# Mutating a minibinder against a Xenorhabdus Arc-like protein

The site posed the problem of covering a long, exposed helix on which leucine, isoleucine and methionine were interspersed with amides and charges. A binder had to bury the nonpolar side chains while leaving the polar ones with partners or water. The target was an Arc-like DNA binding domain-containing protein from Xenorhabdus, and the starting design was an 87-residue minibinder that laid its second and third helices along the site.

Target sequence: MSRDPQINIRLPQDLKDDVQNMASDNKRSVNAEIVAVLLDAVRKHESVKNGQTIDNETLNPEKSQNIISMLEINEELKNEQIRLMTTQRELLSLNEKLIRQLAELIRISPKKAP

Starting binder: DMKKLIKEIEELLELIKNAGGGIDGKEEILERLKFINKKFVENDKEASEFMKKNKGVEEDKEFLKEYKEIVKLLKEIQKELKKLINS

Predicted complex (target, then binder):
């Protein structure tokens, strides 16, 4: 089941369509796209206090720090996942080379050539 | 799926570390390494799909932890395998 808390929001149709297109362009889910956009907006908010034109009653100020912390953790997790996937792919390529070397060693082994 | 893969990698690592000079041991290591490589290709596809879905922080942490373990074990296998090949 879902591990994250959920927030129910309503979007104007034009914005929903735009977000769906943007998510498709970035090759990720609409949920992932919205989270990424909110992460960027929250980070910009630390520099500019009047960037919120959305109803302030949507987010409690005390909970804003918790949201920022979760978004930072999500970004760090995403970056770490990308690094690990890249590393695994490099290791797979090396594994294929080592497999070929081991197979050659077995093939030319004196005990293997009766 | 990743937990099963981790177990297979751990068993292979132990097999490599305990390998004698015999050809039979090297052949078994080769076959298990080929099997694990096929599983890595499957796992890489699943990992890519998992990242696209962005399922949540708790699931991402568990996935990441298992992925880190696999990367760590792969590095150890490559180190020990290089010793075996050069011996």
């Amino acid at each position: 089941m879902s591990r994250d808390p959920q927030i129910n929001i309503r979007l104007p149709q034009d914005l929903k369509d735009d977000v769906q297109n943007m998510a498709s362009d970035n090759k990720r889910s609409v949920n992932a796209e919205i989270v990424a956009v909110l992460l960027d907006a929250v980070r910009k908010h630390e520099s500019v206090k009047n960037g919120q034109t959305i109803d302030n009653e949507t987010l409690n100020p005390e909970k804003s720090q918790n949201i920022i912390s979760m978004l930072e953790i999500n970004e760090e997790l995403k970056n770490e996942q990308i690094r690990l996937m890249t590393t695994q792919r490099e290791l797979l390529s090396l594994n294929e080379k080592l497999i070929r070397q081991l197979a050659e060693l077995i093939r030319i082994s004196p005990k293997k050539a009766p | 799926d990743m937990k099963k893969l981790i177990k297979e990698i751990e068993e292979l690592l132990e097999l490599i570390k305990n390998a004698g000079g015999g050809i039979d041991g090297k052949e078994e290591i080769l076959e298990r390494l080929k099997f694990i490589n096929k599983k890595f290709v499957e796992n890489d596809k699943e990992a890519s799909e998992f990242m696209k879905k962005n399922k949540g922080v708790e699931e991402d942490k568990e996935f990441l932890k298992e992925y880190k373990e696999i990367v760590k074990l792969l590095k150890e296998i490559q180190k020990e395998l290089k010793k075996l090949i050069n011996s």

All structures and binding outcomes were computer predictions, not measurements. Each mutant was compared with the parent sequence, the best design at that point. Mutated residues belonged to the binder, and the partners they touched belonged to the target.

1. N54M/G56H/F63S/L64R changed two loop residues without steady contacts, along with F63, which grazed target Q81, and L64, which lay against E80, Q81 and L84. The mutant was predicted to bind far worse. It had no reliable docked position, but replacing hydrophobic side chains on helix 3 with polar ones may have undermined packing.

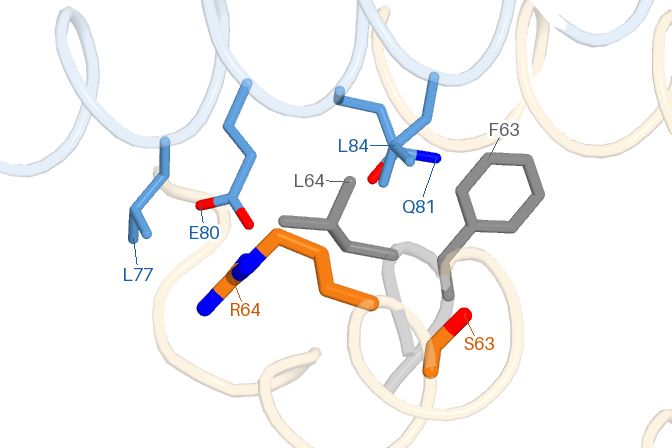
L64R and F63S beside target L77, E80, Q81 and L84, with old side chains gray, new ones orange and target residues blue. Only one of the repeated predictions is pictured each time, with dashes for its possible hydrogen bonds; some don't hold up in repeat predictions, and the text doesn't count them.

2. M51L/D60S/L74F altered M51 on helix 2, which touched target Q81, I82 and M85, and two helix 3 residues: D60, near L77 and Q81, and L74, on L91. Once mutated, the binder was predicted to grip far more tightly, and it became the parent sequence. L51 met K78, Q81 and I82, S60 rested on L77, and F74 spanned Q88, L91, L92 and N95. Binder V57 also reached target M70 and N74. Removing a charge beside L77 may have helped this end settle, although no mutation was isolated.

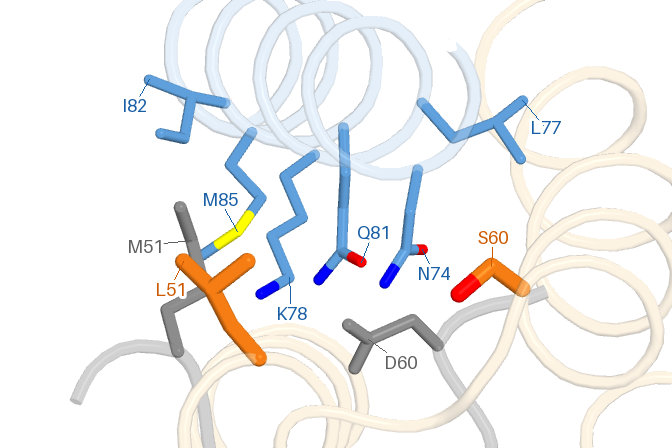
M51L and D60S beside target L77, K78, Q81, I82 and M85.

3. L30N/V41A/L64F replaced L30, nestled among target I99, L102, A103 and I106; V41, on L92; and L64, now on L77, E80 and Q81. Predicted binding was far weaker than for the parent sequence. N30 kept only L102 and I106, A41 stayed on L92, and F64 shifted to Q81 and M85. An amide in a nonpolar patch and a displaced ring were both plausible costs.

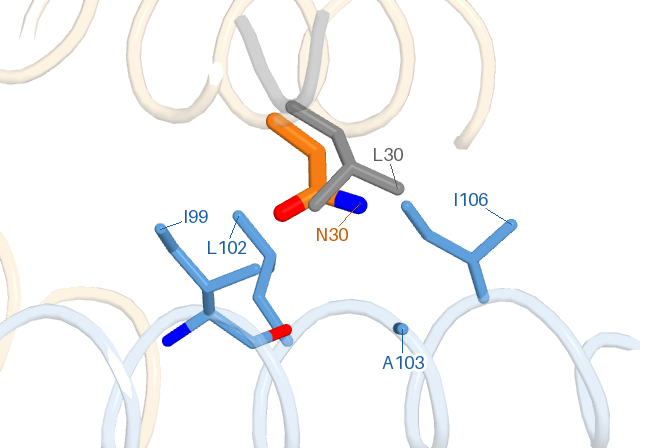
L30N beside target I99, L102, A103 and I106.

4. L30F/K53E/K61Q/L64F changed the same two leucines, the free loop residue K53, and K61, which touched target L77. Introducing these mutations gave much looser modelled binding. F30 and Q61 kept their partners and E53 remained free, but F64 again left L77 and E80, making it the likeliest cause.

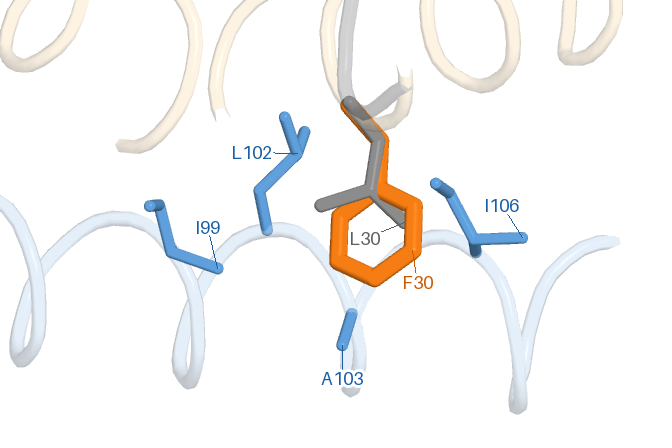
L30F beside target I99, L102, A103 and I106.

5. N54D/K68R/Q78N/K82I altered N54, hydrogen-bonded to target K78; K68, on E80 and L84; Q78, on L91 and L98; and K82, on L98. The mutant was expected to bind more tightly and became the parent sequence. D54 made a backbone hydrogen bond with R3, R68 preserved the E80 salt bridge, and binder I82 lay on L98. N78 retained a bond to the L91 backbone, added one to N95, and touched L94 and L98. The shorter amide and its nonpolar neighbour may together have suited this leucine-rich stretch.

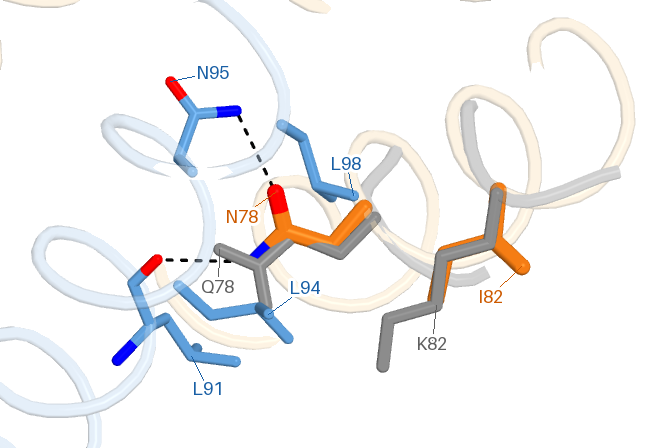
Q78N and K82I beside target L91, L94, N95 and L98.

6. K34F/K53D/F63Y/K75I changed K34, which skimmed target I99; the free K53; F63, on Q81; and K75, on L91. The mutant was predicted to bind about equally and was not retained. F34 covered I99, D53 made a backbone hydrogen bond with R3, and Y63 and I75 kept their partners. The added contacts brought no evident net benefit.

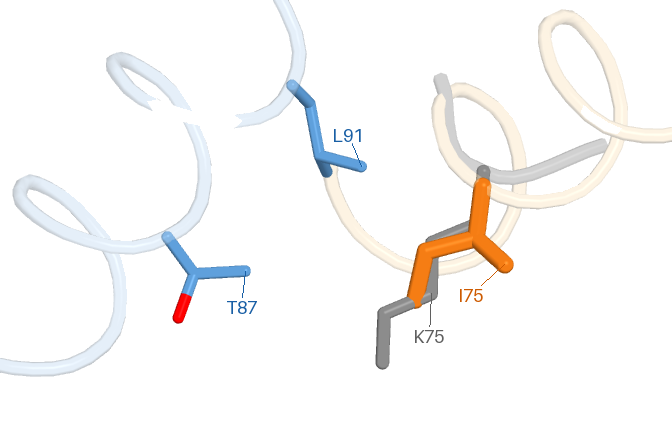
K75I beside target T87 and L91.

7. E59D/F63M/V71F/K75N affected helix 3, where E59 had no steady partner, F63 touched target Q81, V71 touched L84 and T87, and K75 touched L91. With these changes, the computed grip was far looser. D59 stayed free, M63 lost Q81, N75 kept L91, and F71 traded L84 for L91. The ring may have been too bulky for valine's place.

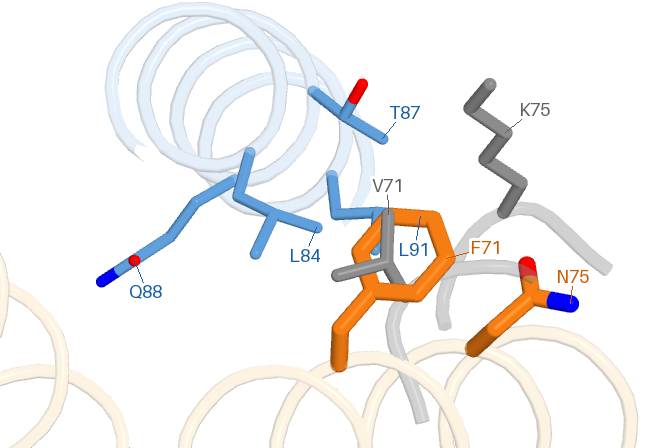
V71F and K75N beside target L84, T87, Q88 and L91.

8. I23L/N37H/S48E/V57L replaced I23, on target I106; N37, touching L92 and bonded to N95; S48, bonded to R89; and V57, on M70, I73 and N74. Predicted binding was about as strong as before, and the parent sequence stayed. L23 kept I106, H37 kept the N95 bond, and E48 formed a salt bridge with R89, while L57 lost M70. Gains and losses may have cancelled.

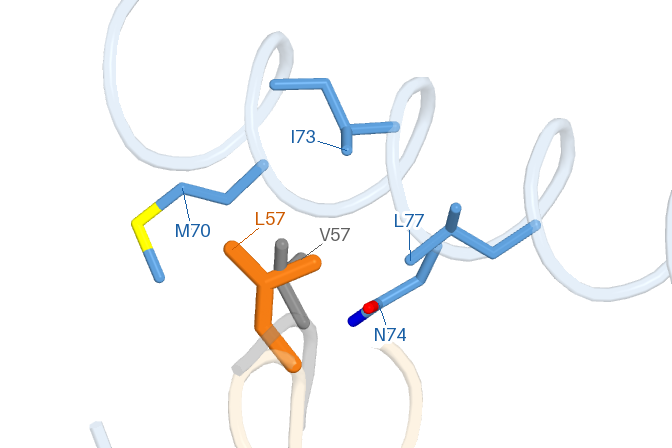
V57L beside target M70, I73, N74 and L77.

9. N43A/A47V/N78H/I82M changed N43, hydrogen-bonded to target Q88; A47, on M85 with a backbone bond to Q81; N78, bonded to L91 and N95; and binder I82, on L98. Introducing them produced far looser predicted binding. A43 lost the Q88 bond and H78 the L91 backbone bond, while V47 added packing against Q81 and M82 against L94. Extra bulk apparently could not replace well-placed hydrogen bonds.

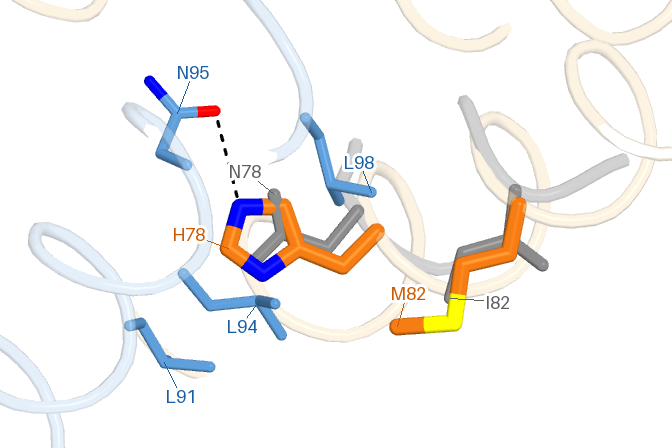
N78H and I82M beside target L91, L94, N95 and L98.

10. A47R/L51Q/L64F altered three residues around target Q81, with A47 also touching M85, L51 touching K78 and I82, and L64 touching L77 and E80. The mutant was expected to bind far more weakly. R47 lost the backbone bond, and Q51 and F64 contacted only Q81. A new hydrogen bond from Q51 probably did not repay the lost aliphatic packing.

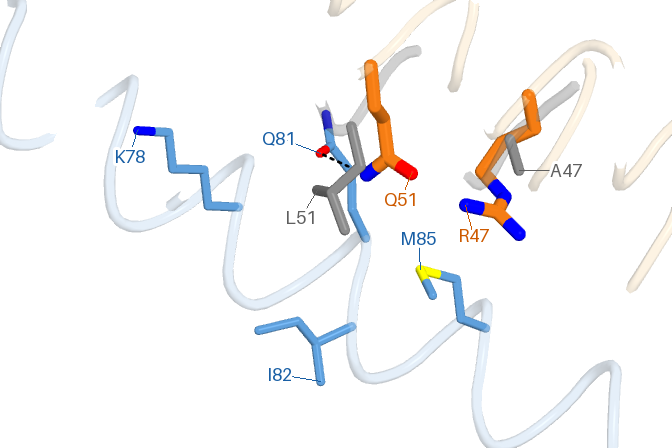
L51Q and A47R beside target K78, Q81, I82 and M85.

11. Y67W/V71F/F74Y/I82M replaced Y67, on target L84, M85 and Q88; V71, on L84 and T87; F74, on Q88, L91, L92 and N95; and binder I82, on L98. The mutant was predicted to bind far worse. W67 lost Q88, F71 added Q88 and L91, Y74 retained only N95, and M82 kept L98. Three enlarged neighbours probably crowded the middle of the interface.

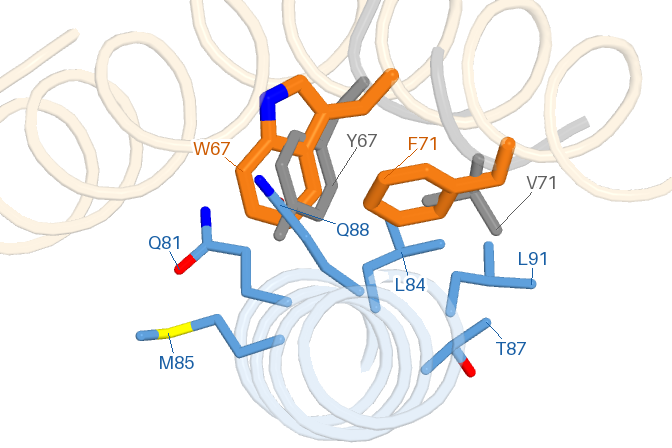
Y67W and V71F beside target L84, M85, T87, Q88 and L91.

12. D54G/S60T/L64V/F74L changed D54, bonded to target R3; S60, bonded to N74 and touching L77; L64, on L77, E80 and Q81; and F74, spanning Q88 to N95. Afterwards the modelled grip was about the same, so the parent sequence remained. T60 and V64 preserved their contacts, G54 lost the bond, and L74 gave up Q88. Neither the loop bond nor the ring seemed essential.

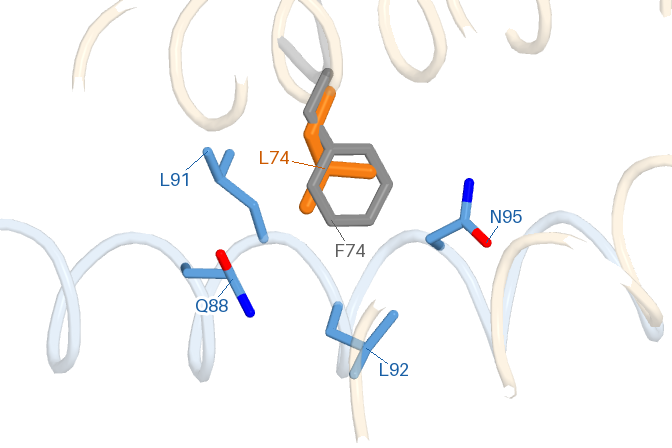
F74L beside target Q88, L91, L92 and N95.

13. I29F/D54S/Y67W altered I29, which brushed target L102; D54, bonded to R3; and Y67, on L84 and M85 and bonded to Q88. Computed binding was weaker than for the parent sequence. S54 lost R3, while W67 kept the Q88 bond and reached Q81. F29 settled on L102, but binder I23 and K26 lost contacts, suggesting that added bulk had shifted that end of helix 2.

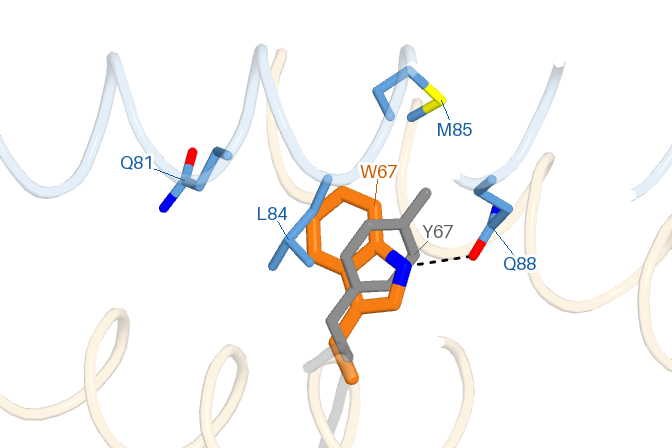
Y67W beside target Q81, L84, M85 and Q88.

14. S48E/G56S/Y67F replaced S48, bonded to target R89; G56, close to R3 and N74; and Y67, bonded to Q88. Introducing them left predicted binding roughly steady, and they were not kept. E48 paired with R89, and S56 remained marginal. F67 lay against Q81, L84, M85 and Q88 without a hydrogen bond, implying that the ring mattered more than its hydroxyl.

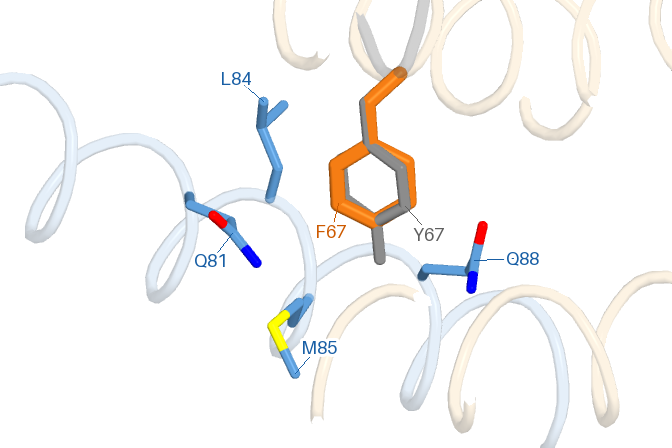
Y67F beside target Q81, L84, M85 and Q88.

15. L51I/E58D/F74L/I85V changed L51, on target K78, Q81 and I82; the free E58; F74, spanning Q88 to N95; and I85, on L98, Q101 and L102. The mutant was expected to bind about as tightly and was set aside. I51 kept its partners, D58 stayed free, L74 lost Q88, and V85 lost L98. Conservative nonpolar replacements apparently covered enough of the same surface.

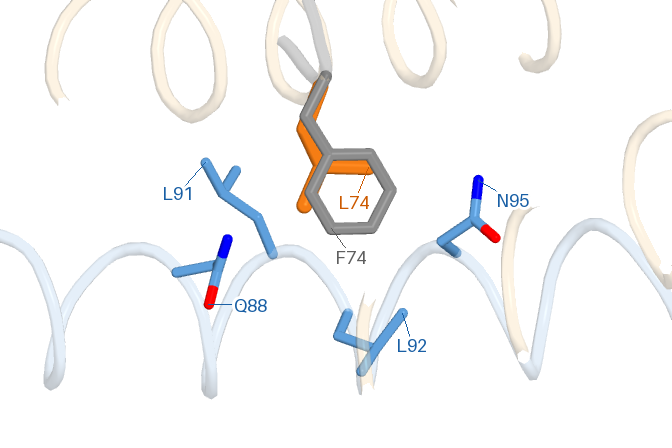
F74L beside target Q88, L91, L92 and N95.

16. I23Y/A47Y/S48Y/D54F put aromatic rings in place of I23, on target I106, and of A47, S48 and D54, bonded respectively to Q81, R89 and R3. With these in place, the predicted grip was looser. All those interactions disappeared: Y23 bonded to S109, F54 moved to N74, and Y47 and Y48 hardly reached the target. The rings probably fitted poorly where small residues had allowed close approach.

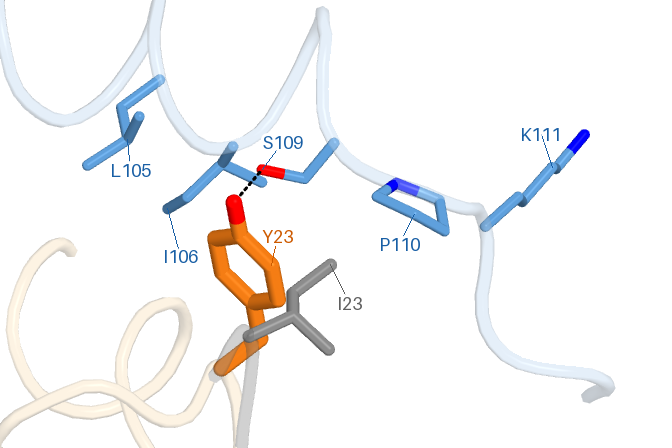
I23Y beside target L105, I106, S109, P110 and K111.

17. A47S/F63Y/R68A altered A47, on target M85 and bonded to Q81; F63, on Q81; and R68, salt-bridged to E80. Modelled binding was less strong than for the parent sequence. S47 only grazed Q81, Y63 had no steady partner, and A68 touched L84 instead of E80. Because F63Y had been tolerated in mutant 6, the lost salt bridge or alanine packing seemed the likelier cause.

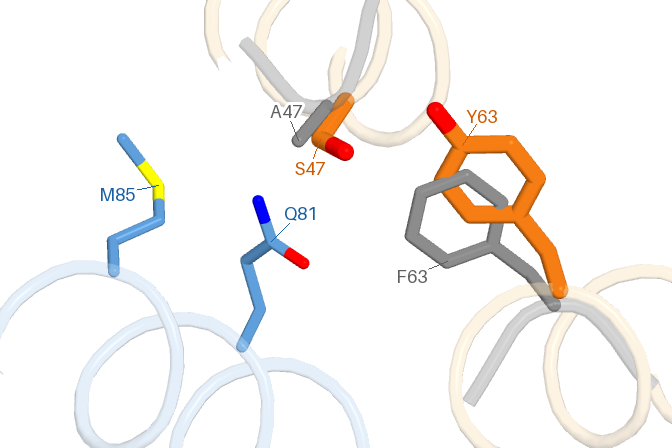
A47S and F63Y beside target Q81 and M85.

18. I23D/V57A/F63Q/I85E replaced I23, on target I106; V57, on M70, I73 and N74; F63, on Q81; and I85, on L98, Q101 and L102. Introducing them gave far looser predicted binding. No dependable complex emerged, so new contacts could not be assigned. Trimming hydrophobic side chains and placing acids against nonpolar patches probably removed support at both ends.

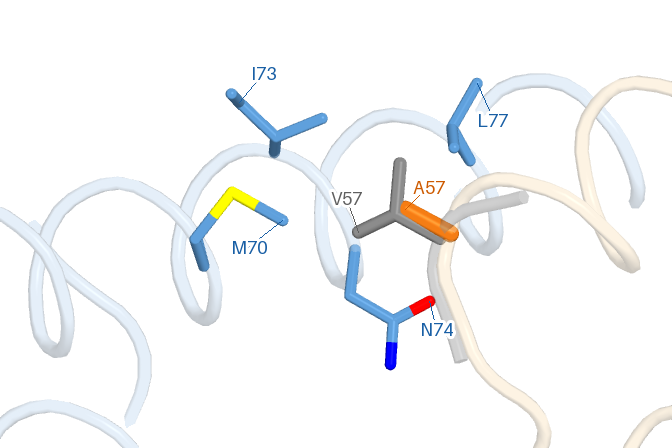
V57A beside target M70, I73, N74 and L77, with the mutant superimposed on the parent's pose.

19. N37M/L51Y/K61L/L64K changed N37, bonded to target N95; L51, on K78, Q81 and I82; K61, on L77; and L64, on L77, E80 and Q81. The mutant was expected to bind far more weakly. M37 touched L92, E96 and I99 but lost the bond, Y51 left Q81, and L61 and K64 met only L77. Disrupted packing around Q81 probably contributed, and K64 formed no compensating salt bridge with E80.

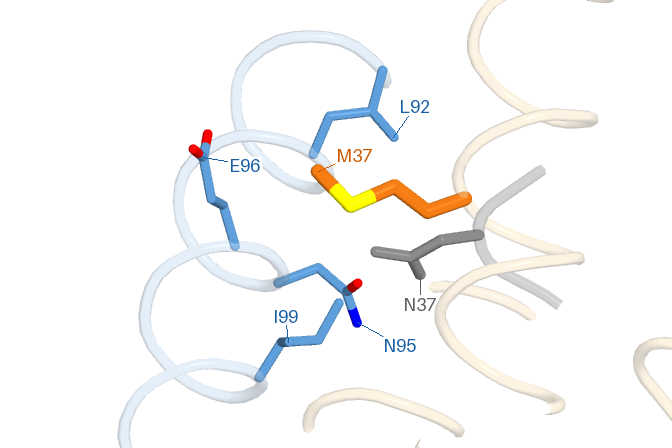
N37M beside target L92, N95, E96 and I99.

The best design was mutant 5, which carried M51L/N54D/D60S/K68R/L74F/Q78N/K82I. Its interface was modelled with confidence, and it was predicted to bind far better than the starting binder.

Final binder: DMKKLIKEIEELLELIKNAGGGIDGKEEILERLKFINKKFVENDKEASEFLKKDKGVEESKEFLKEYREIVKLFKEINKELIKLINS

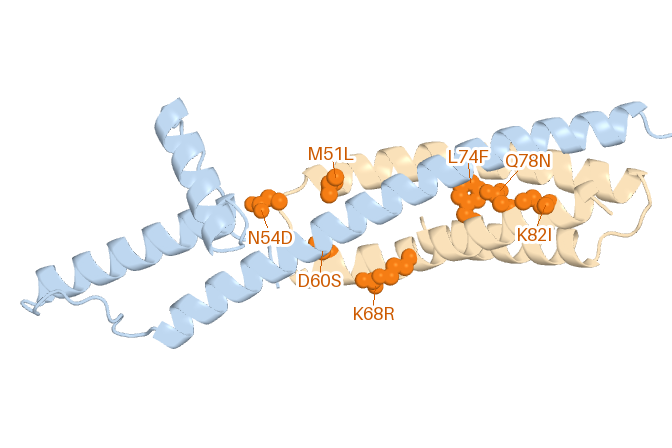
The final complex, with the target pale blue, the binder pale orange and side chains that differ from the start as orange spheres.

The predictions favored closely fitted nonpolar side chains along the target helix, although grouped mutations made each positional preference an inference. Around target Q81, they favored alanine at binder position 47, leucine or isoleucine at 51, an aromatic ring at 63, and leucine or valine at 64. Nearby, serine or threonine at 60 suited target N74 and L77. The middle of the binder took tyrosine or phenylalanine at 67, valine at 71, and phenylalanine or leucine at 74, while aliphatic residues at 23, 30, 57, 82 and 85 covered the ends of the site.

The favored polar pairings joined binder N37 and N78 to target N95, binder N43 to target Q88, binder D44 to target R89, and binder R68 to target E80. The predictions disfavored combinations that enlarged position 47, put phenylalanine or a positive charge at 64, added bulk at 67 or 71, or made the hydrophobic anchors polar.